# A nanobody against a DUF86 domain-containing protein

A glutamate on a short loop between helices marked the middle of the site on this target, a DUF86 domain-containing protein from Anaerolineae. The binder was a 126-residue nanobody (VHH). All structures and binding outcomes here were computed, and none was measured. Residues are numbered sequentially along each chain, without an antibody numbering scheme.

Target sequence: MKSNSDYLRDLAAEVDHLKVFTREGKAAFLKDERTQYAVMMAYMRIGEIAKRLPDEWLNAHPEVEWRAIKGFRDVLIHRYDAILPERVWEAIEKLDILKKAVSALLAVHKDDSHSE

Starting nanobody: QVQLQESGGGLVQAGGSLRLSCAASGSISSINFMGWYRQAPGKEREFVAGILTDGTASYADSVKGRFTISRDNAKNTVYLQMNSLKPEDTAVYYCAVRVLRPSRGSIFFYDYYEYWGQGTQVTVSS

Modelled complex:
Amino acid sequence: MKSNSDYLRDLAAEVDHLKVFTREGKAAFLKDERTQYAVMMAYMRIGEIAKRLPDEWLNAHPEVEWRAIKGFRDVLIHRYDAILPERVWEAIEKLDILKKAVSALLAVHKDDSHSE
Amino acid sequence: QVQLQESGGGLVQAGGSLRLSCAASGSISSINFMGWYRQAPGKEREFVAGILTDGTASYADSVKGRFTISRDNAKNTVYLQMNSLKPEDTAVYYCAVRVLRPSRGSIFFYDYYEYWGQGTQVTVSS
């Protein structure tokens, strides 16, 4: 059973996946549907993980639009034809905002774990 | 930019109460998040409480039921009412604010400025 800190670590891992998937840059991303699917899946997983975190943790970071990320699964399932790769790339350009938020949450909520 | 002035810290007996204030001043139009963090000697800074523009409040588990956060949007001031204080609440308390830049956002993220106060000492004696 995963703790809240475990979910934060999973979220951090998905952020790292996004950086790896997109290291070839915007032009490569826009031409490669496989990479686009991988990025969308990673953002969907980020949204599902965020649903598991306490709201009080997330509310400390309004620079992340948590409702939009949490809702991305529904967009992928029901409105897949409305997804523009260019808009997804805009989220990649701002990924460091999410990375900083997650790092701050890990620093504040770490080391309570027996999972060592 | 934004300057933060904390006040209200001090020495109090266990079981007592203190009220912290943090006034934000400067040229920023709207402050999206105002919060309190604390750092005890030899420990890392931890979240205490935060409040959004609409009054949505959040608390660390360790202070829930004892601390109350509120804000006055007209004065750009956040308050932390600390009741039933314990020696483990002893720390330097820092005010922090985040000001979002909506015109610099994406579908999931906003650029932002973050500001911190200099801290106020709270000491709870047994």

That glutamate was the target's E63, and in the starting model it was surrounded by the binder's CDR3 residues R98, L100, Y110 and Y112. To one side, the binder's F108 and F109 lay against a largely hydrophobic surface between the target's helices. To the other, CDR1, CDR2 and part of the framework covered the target's E56, N59, A60 and P62. Each trial mutated the best design up to that point, called the reference.

## CDR3 along the helices and the acidic loop

Trial 1 checked I107L in silico, and it looked like an upgrade in predicted binding. The CDR3 isoleucine had rested against the target's R87 and A91. Leucine kept R87 and exchanged A91 for V88, while the binder's F109 lost touch with the target's I69. The two side chains are equal in size and similarly hydrophobic, so the gain probably came from shape, with leucine's more distant branch point fitting this helix better. I107L became the reference.

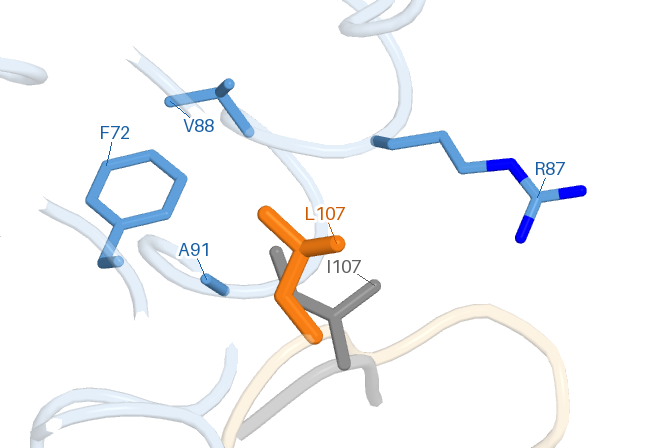
I107L beside the target's F72, R87, V88 and A91, with the old side chain in gray, the new one in orange and target residues in blue. Each close-up shows one of several predicted models, with close polar atoms joined by dashes; the text follows the consensus of the predictions, so the two can differ.

In trial 2, the Y110R/Y113T variant was predicted to perform better against the target than the reference. The binder's Y110 had lain against the target's E63 and E65 and hydrogen-bonded to E65. Arginine kept the backbone-to-backbone hydrogen bond with E63 and stayed alongside E65, where a positive charge is a natural partner. Position 113, also in CDR3, had no lasting target contact as either residue. Elsewhere, the backbone of the binder's G105 gained a hydrogen bond to the target's R87. The gain could not be assigned to either mutation, and both were carried forward.

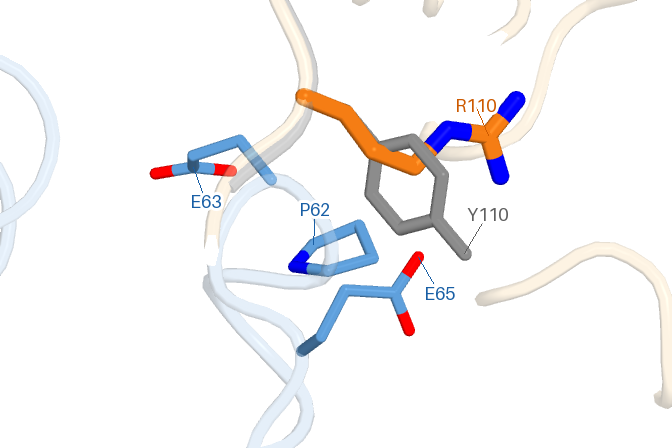
Y110R with the target's P62, E63 and E65.

In trial 3, T56S/R98K increased the binder's predicted affinity. In CDR3, K98 preserved the arginine's salt bridge with the target's E63 and its hydrogen bond to the A60 backbone. It also nestled against E63 and added a hydrogen bond to the target's H61. In CDR2, S56 only grazed the target's N59, which threonine had contacted more fully, but the backbone of the binder's A57 now hydrogen-bonded to N59. The slimmer side chains may have let the surfaces settle closer, although their contributions were not separated. Both entered the reference.

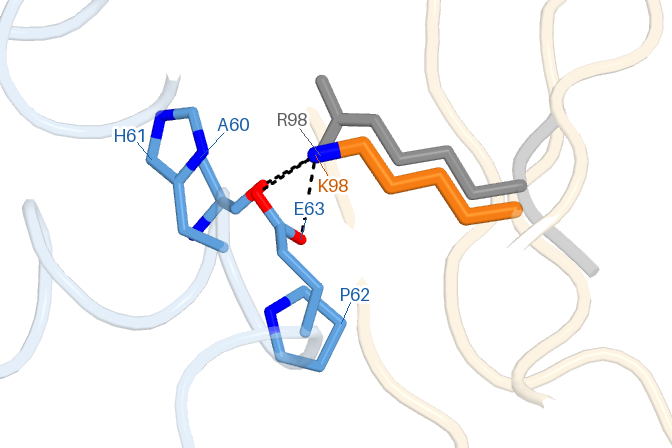
R98K with the target's A60, H61, P62 and E63.

## The phenylalanine pair in CDR3

Trial 4 evaluated S106M/F108D, and the result was predicted to be a far looser binder than the reference. The binder's F108 had fitted among the target's Y43, A68, I69, F72 and A91. Aspartate gave up those contacts, keeping the backbone hydrogen bond with the target's E65 and forming a salt bridge with K94. Position 106 left K94 for the target's F72 and V75, and the binder's L107 shifted from V88 toward Y43 and F72. Hydrogen bonds to the target's H61 and R87 also disappeared. The loop appeared to have rearranged without making up for the missing ring, though the methionine may have shared the blame. The pair was dropped.

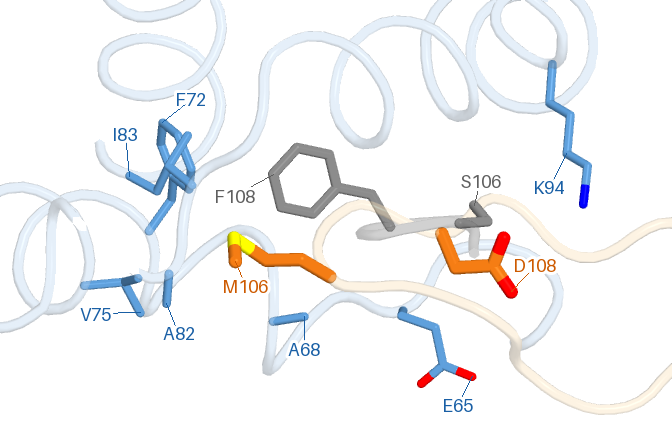
S106M/F108D with target residues including E65, A68, F72, V75 and K94.

With G105R/F108P in place in trial 5, modelled binding was far weaker than for the reference. Proline retained the backbone bond with the target's E65 and touched I69 and A91, but did not reach Y43, A68 or F72. The binder's R105 formed a salt bridge with the target's E90 in place of glycine's backbone bond to R87, and L107 again left the target's V88. Lost aromatic packing was a plausible cause, as was strain from removing a glycine and adding a proline in the same loop. Neither mutation was kept.

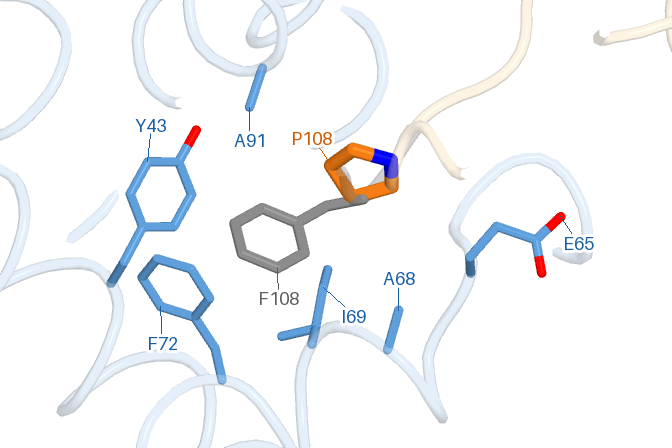
F108P with the target's Y43, E65, A68, I69, F72 and A91.

Trial 6 introduced F109V, and the binder was expected to bind the target about as before. Valine lost the ring's contacts with the target's Y43 and A91 but still met V64, K94, I97 and L98. A smaller hydrophobic group was apparently enough for this part of the surface. With no gain, the reference kept F109.

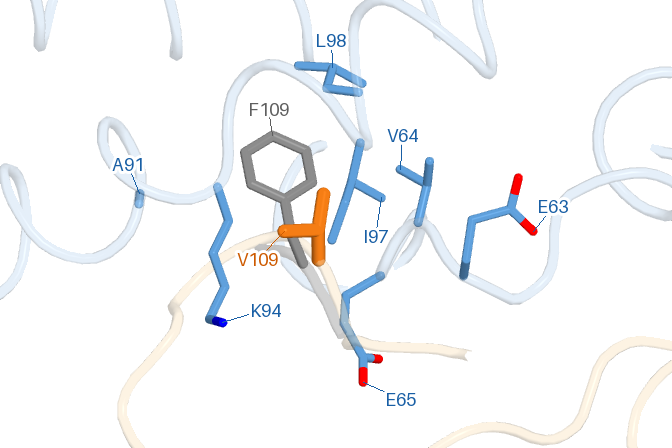
F109V with target residues including V64, A91, K94, I97 and L98.

## CDR2 and the flanks of CDR3

Trial 7 checked Y59H, which looked like a wash in the prediction. This CDR2 residue hydrogen-bonded to the target's E56 through its backbone, and histidine did so just as tyrosine had. That probably explained why the change of ring mattered little. The reference was unchanged.

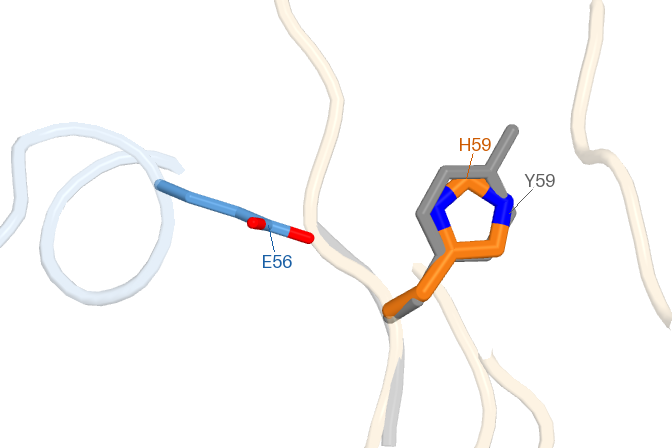
Y59H beside the target's E56.

In trial 8, the G105V/D111Q variant was predicted to perform far worse than the reference. The binder's G105 had made a backbone hydrogen bond to the target's R87, and D111 a salt bridge with K94. The variant could not be placed reliably on the target, so there were no new contacts to interpret. Glutamine lacks the charge for a salt bridge, and valine cannot adopt many backbone conformations open to glycine. Either could have unsettled CDR3, and both were discarded.

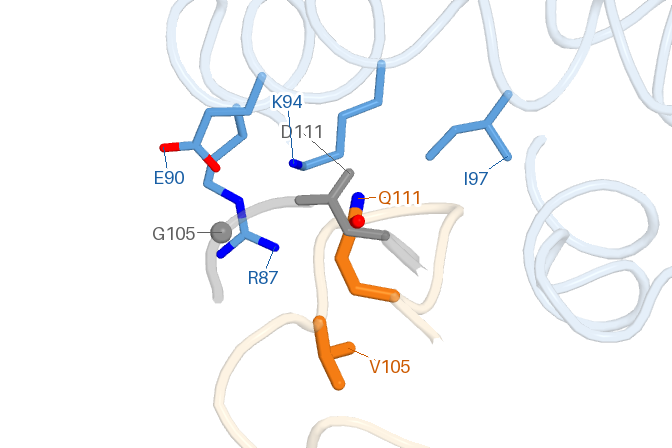
G105V/D111Q with the target's R87, E90, K94 and I97.

In trial 9, Y112E decreased the binder's predicted affinity. The CDR3 tyrosine had leaned on the target's E63, and glutamate stayed there, bringing two negative charges close together. The binder's K98 lost its hydrogen bond to the target's H61 and its close packing with E63, and F109 lost the target's Y43. Repulsion seemed the likely cause, spreading to nearby contacts. Y112 was retained.

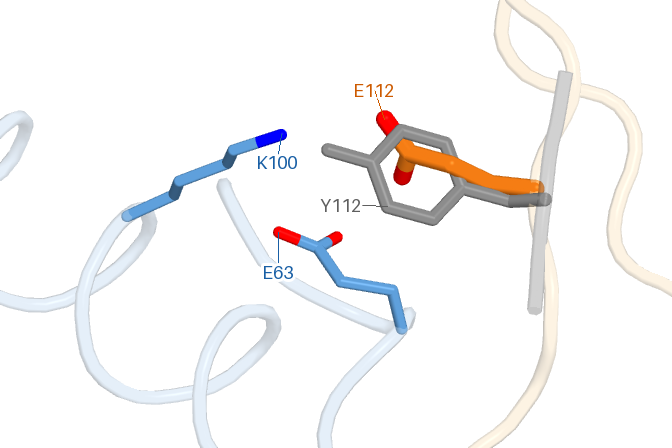
Y112E with the target's E63 and K100.

Trial 10 evaluated L52Y, giving what was computed to be a far looser binder. This CDR2 leucine had sat against the target's N59 and P62. With tyrosine, no trustworthy binding arrangement emerged. The longer, rigid ring may have been too large for the space against the target's loop, but no clash could be confirmed. L52 stayed.

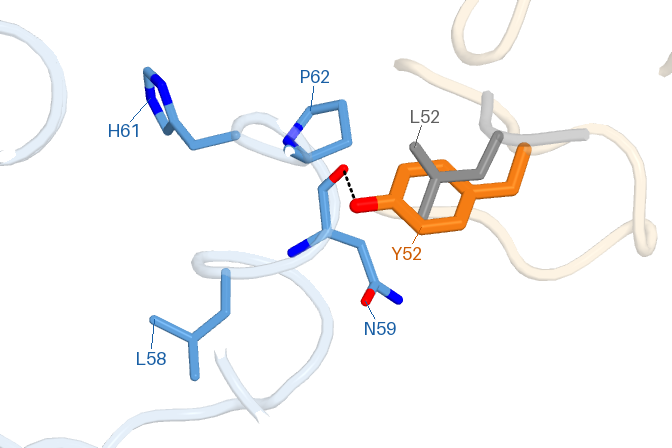
L52Y with the target's L58, N59, H61 and P62.

With S106L/D111E in place in trial 11, predicted binding was weaker than for the reference. Both CDR3 positions had engaged the target's K94. Leucine left it and only brushed E90, while E111 still touched K94 but no longer formed the salt bridge. The binder's L107 lost the target's V88, and F109 regained I69. Glutamate's extra length may have misplaced the charge, or leucine may have displaced the loop. The pair was not adopted.

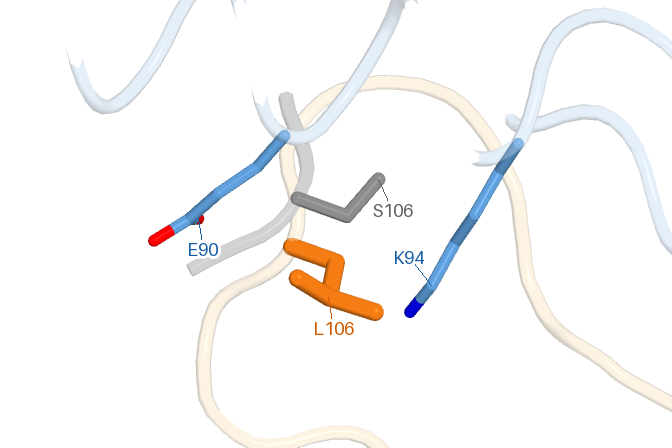
S106L with the target's E90 and K94.

Trial 12 introduced A57V/R110Y, and the binder was predicted to bind about as readily as before. In CDR2, V57 kept the backbone hydrogen bond to the target's N59. In the reference, the binder's R110 had a salt bridge with the target's E65. The restored tyrosine replaced it with a hydrogen bond, lay against E63 and E65, and kept the backbone pairing with E63. The bond from the binder's G105 to the target's R87 was lost. Unless valine masked a loss, either residue served at 110, which cautioned against crediting arginine alone for trial 2. The reference stood.

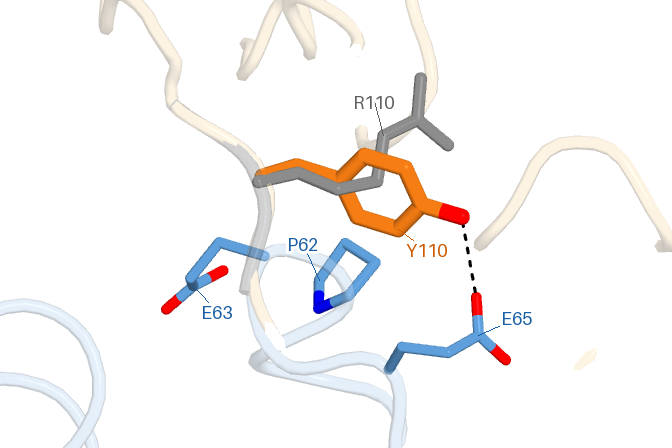
R110Y with the target's P62, E63 and E65.

## The face around the target's A60 and P62

Trial 13 checked F33H, which looked like a downgrade in modelled binding. The CDR1 histidine touched the target's A60 and P62, as phenylalanine had. Around it, however, the binder's framework residue F47 lost A60, and its A57 and S58 lost hydrogen bonds to the target's N59 and E56. A smaller, more polar ring probably suited the alanine and proline less well and loosened the neighbouring CDR2. F33 was kept.

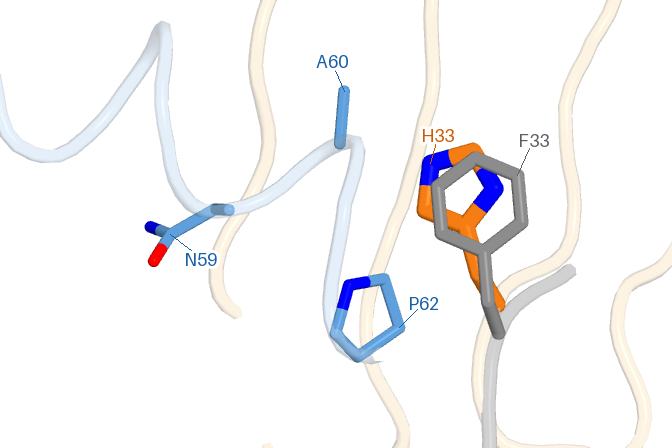
F33H with the target's N59, A60 and P62.

In trial 14, the S58H/L100M variant was predicted to perform far worse than the reference. The CDR2 serine had sat against the target's E56 and hydrogen-bonded to its backbone, whereas histidine made only glancing contact with E56 and A60. The binder's F47 lost the target's A60, and its A57 and Y59 lost their backbone bonds to N59 and E56. In CDR3, M100 kept leucine's contacts with the target's P62 and E63. The pattern suggested that histidine pushed CDR2 away, though it was not tested alone. Both mutations were set aside.

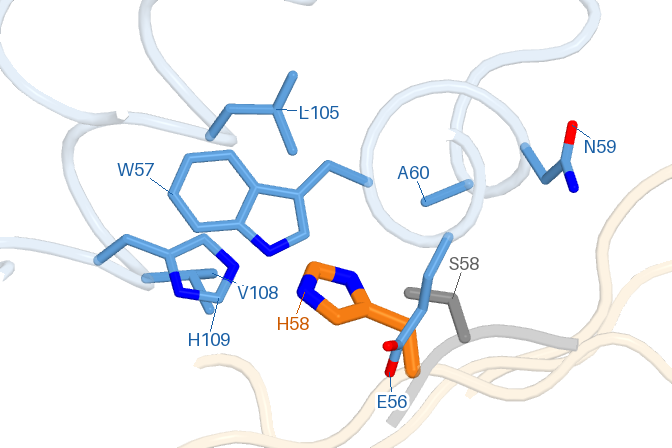
S58H with target residues including E56, W57, N59 and A60.

## The CDR3 tip

In trial 15, S106R/F108I decreased the binder's predicted affinity. Isoleucine kept the backbone bond with the target's E65, but of the ring's hydrophobic partners it reached only A91. Arginine left the target's K94 and scarcely met R87. The binder's F109 picked up the target's I69 and L95, while G105 lost R87 and L107 lost V88. Hydrophobicity without the ring's reach may have been insufficient at 108, although the arginine could also have contributed. The reference was unchanged.

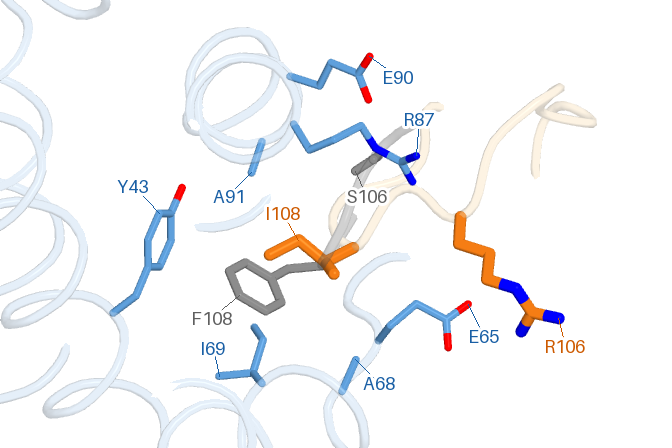
S106R/F108I with target residues including Y43, E65, I69, R87 and A91.

## The complex

The best design overall came from trial 3 and carried T56S/R98K/I107L/Y110R/Y113T. It was predicted to bind far better than the starting nanobody, with a confidently modelled interface.

Final nanobody: QVQLQESGGGLVQAGGSLRLSCAASGSISSINFMGWYRQAPGKEREFVAGILTDGSASYADSVKGRFTISRDNAKNTVYLQMNSLKPEDTAVYYCAVKVLRPSRGSLFFRDYTEYWGQGTQVTVSS

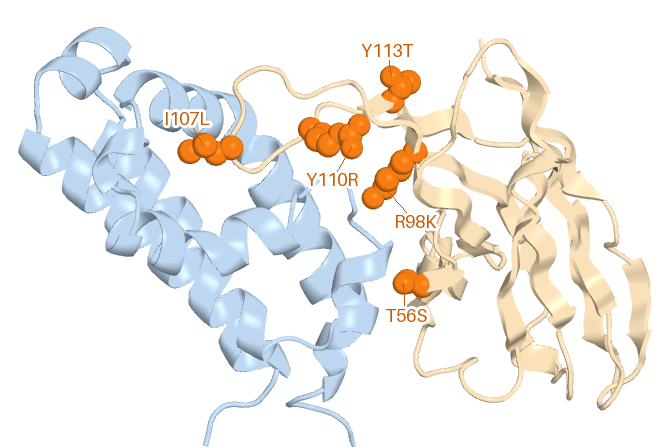
The whole final complex, with the target in pale blue, the binder in pale orange and side chains that differ from the start as orange spheres.

## What the target wants

On the hydrophobic surface between the target's helices, the predictions favored leucine at binder position 107 and phenylalanine at 108. Every replacement of F108 fared worse, though each came with a second mutation. Position 109 accepted valine as well as phenylalanine. Variants with larger residues at the binder's G105 or S106, or without D111 opposite the target's K94, also lost ground, again only in paired changes.

At the target's acidic loop, the predictions favored a positive residue at binder position 98, with lysine in the best design. Arginine or tyrosine appeared to serve at 110, where the backbone paired with the target's E63. A negative charge at binder position 112, next to E63, was disfavored.

Over the target's E56, N59, A60 and P62, the predictions favored a close fit from the binder's F33, L52 and small S58, with CDR2 backbone hydrogen bonds intact. Side chains at binder positions 57 and 59 seemed more forgiving. The changes to avoid on this face were a more polar ring at 33, a bulky ring at 52 and, less certainly, a larger side chain at 58.